Target, a TIGR03086 family protein from Actinomycetes: MRAVAQTEDVIASVDEEQLDEPTPCAEFDVRTLLGHLVSVIRRVDVVGSGGSAFDVPPVAADVTDDAWLTAFQRARAAMEETWSDEAVLDQVLVLPFGEMPGRAALDGYSMEFTAHGWDLAKAVGAVDRLDPQLAEAVLPKAHRMLAAEGREQLPFDPVVEVPAGAGPYDQLVGWMGRQP

Starting design, a 66-residue minibinder: MLTFKERIKKEFEELKKRIDNPSEEDIKEAERLTEEYQYLSFAGKSIKLEIEAFKFLKKLRKKLKK

The two are predicted to dock like this:
Amino acid sequence: MRAVAQTEDVIASVDEEQLDEPTPCAEFDVRTLLGHLVSVIRRVDVVGSGGSAFDVPPVAADVTDDAWLTAFQRARAAMEETWSDEAVLDQVLVLPFGEMPGRAALDGYSMEFTAHGWDLAKAVGAVDRLDPQLAEAVLPKAHRMLAAEGREQLPFDPVVEVPAGAGPYDQLVGWMGRQP
Amino acid sequence: MLTFKERIKKEFEELKKRIDNPSEEDIKEAERLTEEYQYLSFAGKSIKLEIEAFKFLKKLRKKLKK
Repeated sequence: MRAVAQTEDVIASVDEEQLDEPTPCAEFDVRTLLGHLVSVIRRVDVVGSGGSAFDVPPVAADVTDDAWLTAFQRARAAMEETWSDEAVLDQVLVLPFGEMPGRAALDGYSMEFTAHGWDLAKAVGAVDRLDPQLAEAVLPKAHRMLAAEGREQLPFDPVVEVPAGAGPYDQLVGWMGRQP
Repeated sequence: MLTFKERIKKEFEELKKRIDNPSEEDIKEAERLTEEYQYLSFAGKSIKLEIEAFKFLKKLRKKLKK
């Protein structure tokens, strides 16, 4: 899927010197975010294979500082093979996002990769590598996932308003409660 | 009123008090709380709580098997 391909491209632009830099997410430095991204893609593979998302640690600890891209690419290849089975797309899965068909689950993970891909790109100066068409495609899905109001008891912060004419990534991350 | 993060953290701390004699219901509650923390990580709000919950869930499962 395009969100994973974009995430891989942003990972390829990360220098080892940037690994301790902060990201827009206060608890994530670049190294931690990379470890989380590797874990999320591994989690997608595990869930598609009929396993439990609860068995995958939230941050990969098995990746050396020079191997982030290779680790992500390896996990991506496994995930893509698993999800190439049409039956997985139609099977009802029990996911962190709730019970849903695999096709709908990919929408949720696409939103996660798109949001975290922006976090990483912002941190490493690679926002210009992000495809605006991806954010345009994800934005209506994000609107369906998150109500505009009443988020006091939800994990996402209130909508951050963006100027008229703001680009699709600013609109998307603002909708998700991130500061563009 | 407690925020989402504060509420889930409070529920997690209450669950930790039962570590010495866990039930199957405690495992299911720990899984539910881990799921809630996975949403916080997606939201960019916390990764440390998800790591803590993952480690706790592993401990709880080991104790129940005894």

All structures were computed, and so was every judgment of whether a substitution raised, lowered or preserved binding; nothing was measured.

## Variant 1: Ser46

When alanine was introduced in place of the binder's Ser46, the prediction was looser binding. This loop serine had made a hydrogen bond to target Glu27, which alanine only grazed. The missing hydroxyl was the likely cause, and the starting design remained the running best.

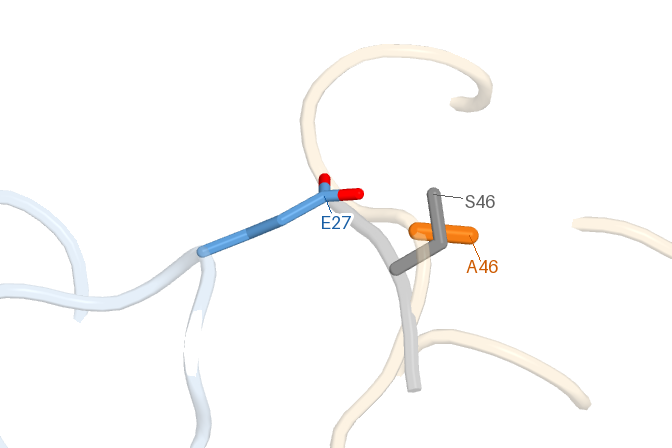
Alanine in place of Ser46 beside target Glu27, with the old side chain gray, the new one orange and target residues blue. Only one of the repeated predictions is pictured each time, with dashes for its possible hydrogen bonds; the text counts only contacts that most of the models share.

## Variant 2: Phe4 and Ser46

What valine in place of Phe4 and aspartate in place of Ser46 did to predicted binding was weaken it. In the binder's first helix, Phe4 had rested against target Gln153, Leu154 and Pro155, but the shorter valine missed Pro155. Aspartate replaced the hydrogen bond to target Glu27 with a close approach of negative charges. The binder also lost links from Leu2 to target Gln153 and from Lys5 to target Glu27. Either substitution could have been responsible, and neither was kept.

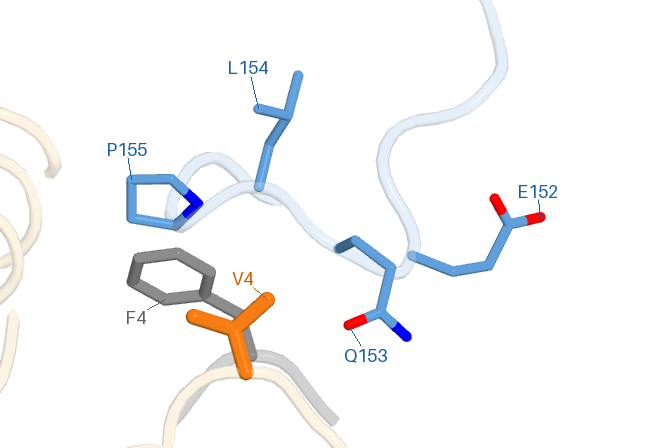
Valine in place of Phe4, with target Gln153, Leu154 and Pro155.

## Variant 3: Phe54

For the variant with tyrosine in place of the binder's Phe54, predicted affinity rose relative to the running best. Both rings, projecting from the third helix, lay against target Val56, Pro57 and Pro58, as suits aromatic groups beside proline. Tyrosine gave up a contact with target Asp55 and added none, so the contacts did not explain the gain. This variant became the running best.

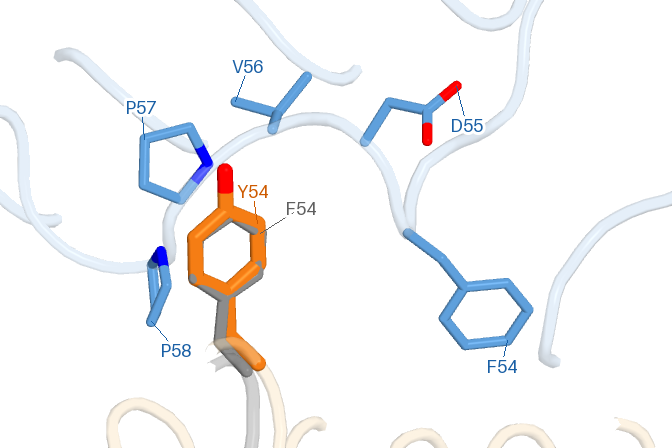
Tyrosine in place of binder Phe54, with target Asp55, Val56, Pro57 and Pro58.

## Variant 4: Arg61

Introducing glutamine in place of Arg61 gave looser modelled binding. The third-helix arginine had formed a salt bridge with target Asp55, whereas neutral glutamine found no lasting partner. Binder Lys58 took over the pairing, apparently without making up the loss, and arginine was retained.

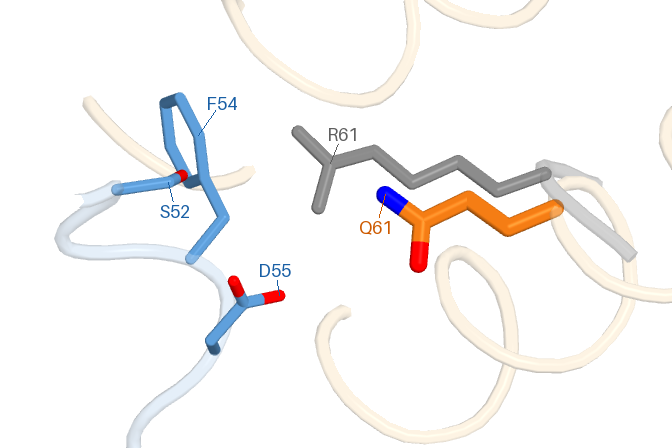
Glutamine in place of Arg61, near target Phe54 and Asp55.

## Variant 5: Ile47

The computed effect of valine in place of Ile47 was to weaken binding. From the binder's loop, isoleucine had nestled among target Glu27, Phe28, Thr32, His36 and Val59. Valine preserved the backbone hydrogen bond to Glu27, but its side chain reached only Phe28. Being a carbon shorter probably left the site underfilled, and isoleucine stayed.

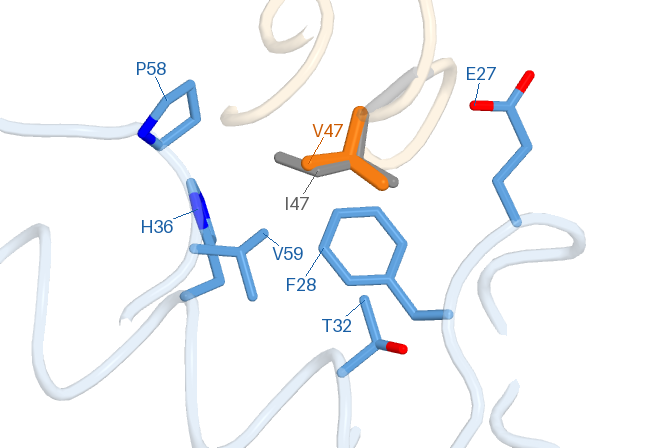
Valine in place of Ile47, with target Glu27, Phe28, Thr32, His36 and Val59.

## Variant 6: Phe4 and Gly44

With methionine in place of Phe4 and alanine in place of Gly44, predicted affinity fell sharply. The variant could not be placed reliably on the target, so its contacts were unknown. Phe4 had covered target Gln153 to Pro155, while the loop glycine had skimmed target Cys25, Ala26, Phe28 and Arg178. Losing the ring or crowding the loop might each have done harm, and both substitutions were dropped.

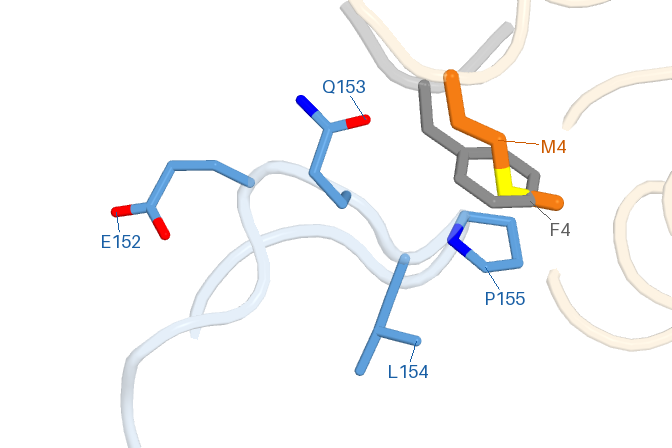
Methionine in place of Phe4, with target Gln153, Leu154 and Pro155.

## Variant 7: Glu35 and Ser46

When leucine was introduced in place of Glu35 and alanine in place of Ser46, predicted binding held about steady. In the second helix, glutamate had touched target Pro96 and Phe97 and made a hydrogen bond to the latter's backbone; leucine lay against target Phe54 and Pro96 instead. Alanine again forfeited the hydrogen bond to target Glu27. Since that substitution had been unfavorable alone, leucine's nonpolar contacts may have offset it. The running best was unchanged.

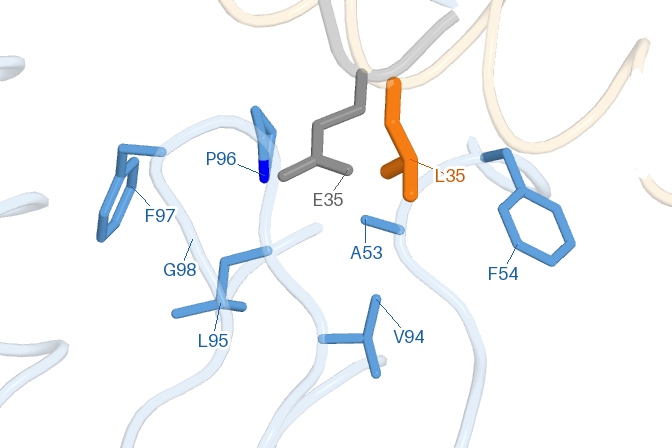
Leucine in place of Glu35, with target Phe54, Pro96 and Phe97.

## Variant 8: Glu50 and Leu57

What glutamine in place of Glu50 and glutamate in place of Leu57 did to modelled binding was weaken it greatly. Both positions lay in the third helix. Glutamine still touched target Pro58 but lacked the salt bridge to target Arg43, and the charged glutamate scarcely met target Phe54, against which leucine had rested. Binder Arg61 also ceded target Asp55 to Lys58. The loss of an ion pair and of a hydrophobic contact may both have mattered, and the variant was set aside.

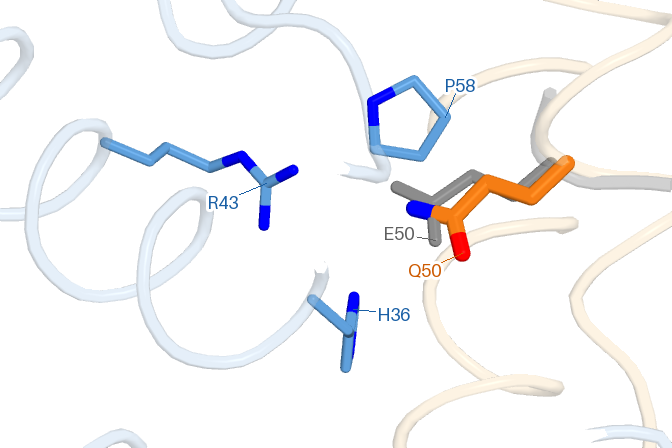
Glutamine in place of Glu50, with target His36, Arg43 and Pro58.

## Variant 9: Lys45

For the variant with arginine in place of Lys45, expected affinity stayed roughly level. Either loop residue formed a salt bridge with target Asp157. Arginine added hydrogen bonds to the backbone of target Leu154 and Pro155 and touched Pro155 and Phe156, while binder Ala43 lost contact with Pro155. The shared positive charge seemed to matter more than the extra contacts, and lysine was kept.

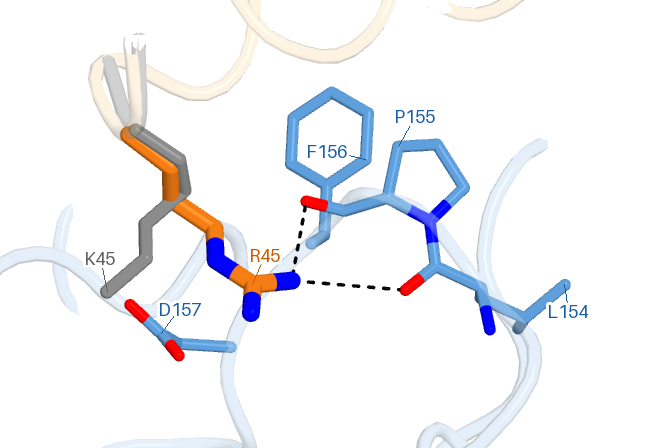
Arginine in place of Lys45, with target Leu154, Pro155, Phe156 and Asp157.

## Variant 10: Phe42

Introducing lysine in place of Phe42 led to looser predicted binding. This second-helix ring had sat among target Met111, Glu112, Met145, Phe156 and Met176, with a backbone hydrogen bond to Arg178. Lysine retained only the Glu112 contact and gained a hydrogen bond to the backbone of target Gly108. A charged group probably suited this largely nonpolar pocket poorly, and it was not carried forward.

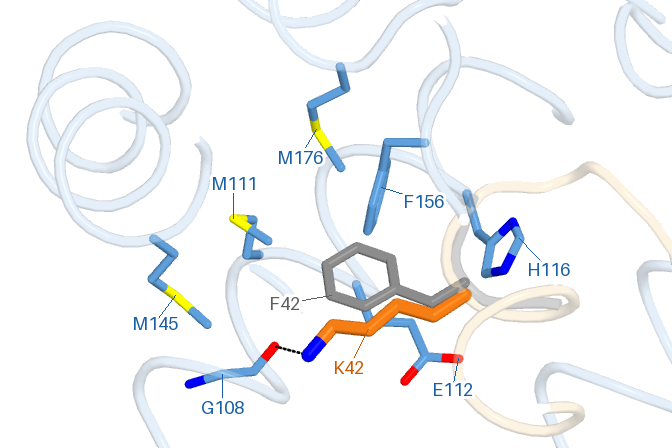
Lysine in place of Phe42, with target Gly108, Met111, Glu112, Met145, Phe156 and Met176.

## Variant 11: Glu50 and Arg61

Together, leucine in place of Glu50 and glutamine in place of Arg61 greatly weakened computed binding. No dependable arrangement of the complex emerged. The substitutions removed the charges that had paired with target Arg43 and Asp55, respectively. Glutamine at 61 had been less damaging alone, suggesting that the loss of Glu50 added to the harm. Neither was adopted.

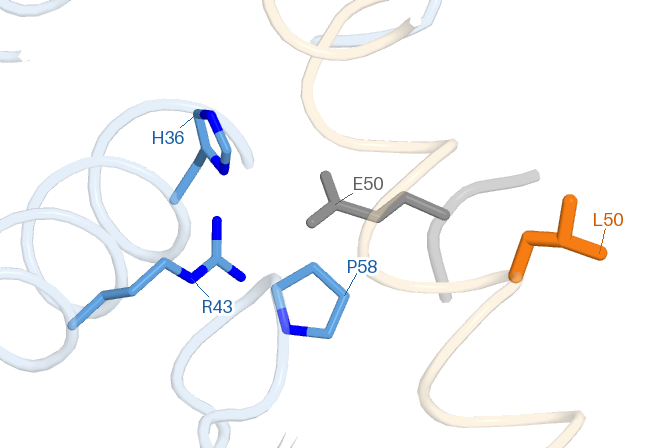
Leucine in place of Glu50, laid onto the earlier design's pose, with target His36, Arg43 and Pro58.

## Variant 12: Gly44

With lysine in place of Gly44, predicted affinity fell far below that of the running best. As in the variant containing alanine here, the binder's placement was uncertain. Glycine had lain just against target Cys25, Ala26, Phe28 and Arg178, so there may have been no room for a side chain, or the loop may have needed glycine's backbone flexibility. Glycine stayed.

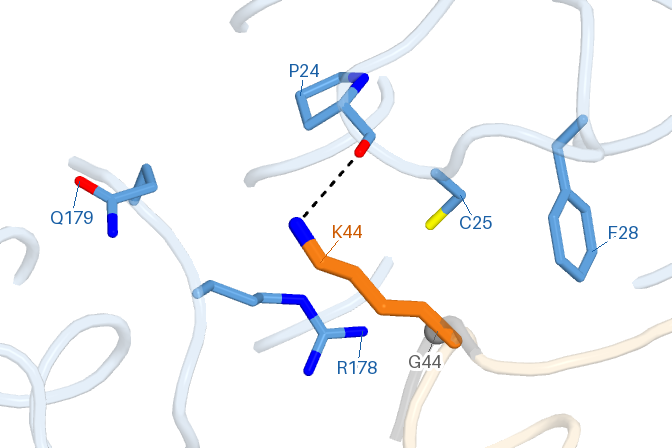
Lysine in place of Gly44, with target Cys25, Phe28 and Arg178.

## Variant 13: Gln38 and Phe42

When methionine was introduced in place of both Gln38 and Phe42, the model showed tighter binding. Gln38, in the second helix, had only brushed the target, whereas Met38 settled against target Ala53, Phe54 and Pro96. Met42 lost touch with target Met145 and Met176 but, unlike lysine, held Met111, Phe156 and the backbone hydrogen bond to Arg178, along with Glu112. Better nonpolar packing at 38 was a plausible source of the gain, though neither substitution was tested alone. The pair entered the running best.

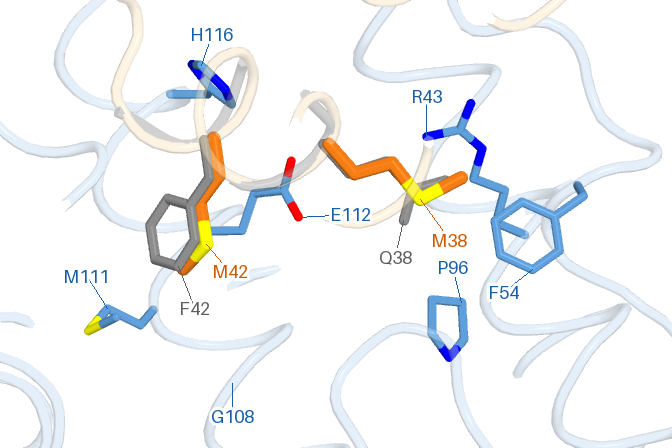
Methionine in place of Gln38 and Phe42, with target Phe54, Pro96, Met111 and Glu112.

## Variant 14: Arg18, Glu35, Tyr39 and Arg61

What histidine in place of Arg18, alanine in place of Glu35, leucine in place of Tyr39 and lysine in place of Arg61 did to predicted binding was strengthen it. Position 18, in the first helix, made no persistent target contact before or after. Ala35 kept the glutamate's contacts with target Phe54 and Pro96 and added Phe97. Leu39, like tyrosine, lay against target Phe97 and Pro155, and Lys61 preserved the salt bridge to target Asp55. Removing polar groups beside a hydrophobic patch may have helped, but no single substitution could be credited. All were carried forward.

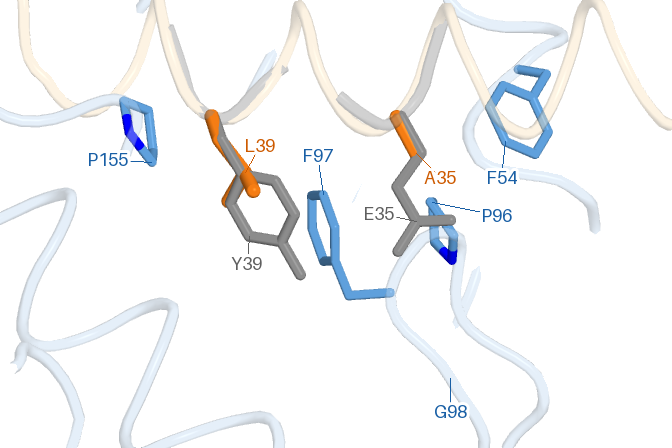
Leucine in place of Tyr39 and alanine in place of Glu35, with target Phe54, Pro96, Phe97 and Pro155.

## Variant 15: Lys58

For the variant with methionine in place of Lys58, expected affinity stayed about level. This third-helix lysine had no stable partner in the running best, and methionine made only glancing contact with target Phe54 and Asp55. The position seemed peripheral, and lysine remained.

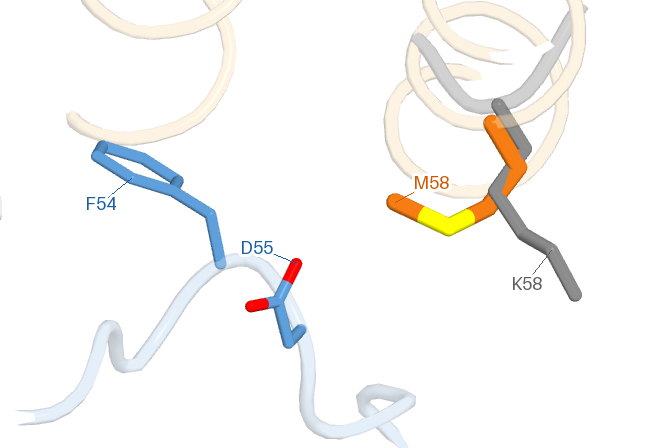
Methionine in place of Lys58, near target Phe54 and Asp55.

## The final design

The best design overall was variant 14: MLTFKERIKKEFEELKKHIDNPSEEDIKEAERLTAEYMLLSMAGKSIKLEIEAYKFLKKLKKKLKK

It differed from the start by His18, Ala35, Met38, Leu39, Met42, Tyr54 and Lys61. It was predicted to bind far better, and its interface was modelled with confidence.

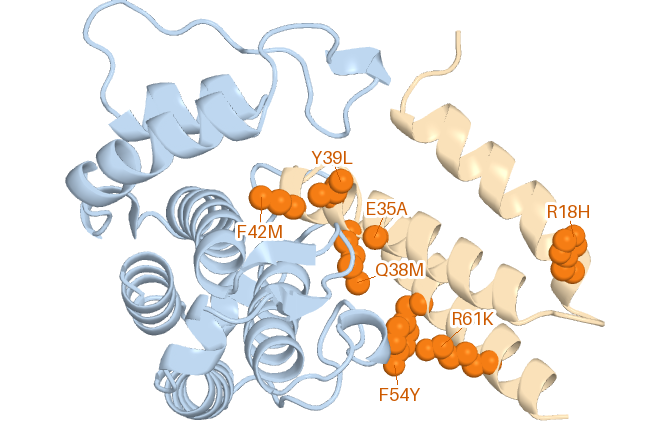
The final complex, with the target pale blue, the binder pale orange and side chains that differ from the start as orange spheres.

## What the target wanted

The predictions favored nonpolar side chains along the binder's second helix: Ala35, Met38 and Leu39 against the patch formed by target Phe54, Pro96 and Phe97, and methionine or phenylalanine, rather than lysine, at 42 beside target Met111 and Phe156. In the following loop, they favored glycine at 44, a positive charge at 45 for target Asp157, serine's hydroxyl at 46 for target Glu27, and isoleucine's full bulk at 47.

In the third helix, the preferred pattern was a negative charge at 50 for target Arg43, tyrosine at 54 against target Pro57 and Pro58, leucine at 57 against target Phe54, and a positive charge at 61 for target Asp55. Phe4 was best left beside target Gln153 to Pro155, although it was never changed alone. The largest predicted losses came in variants that gave position 44 a side chain or removed the charge at 50, the latter always alongside another substitution, and these were the changes most worth avoiding.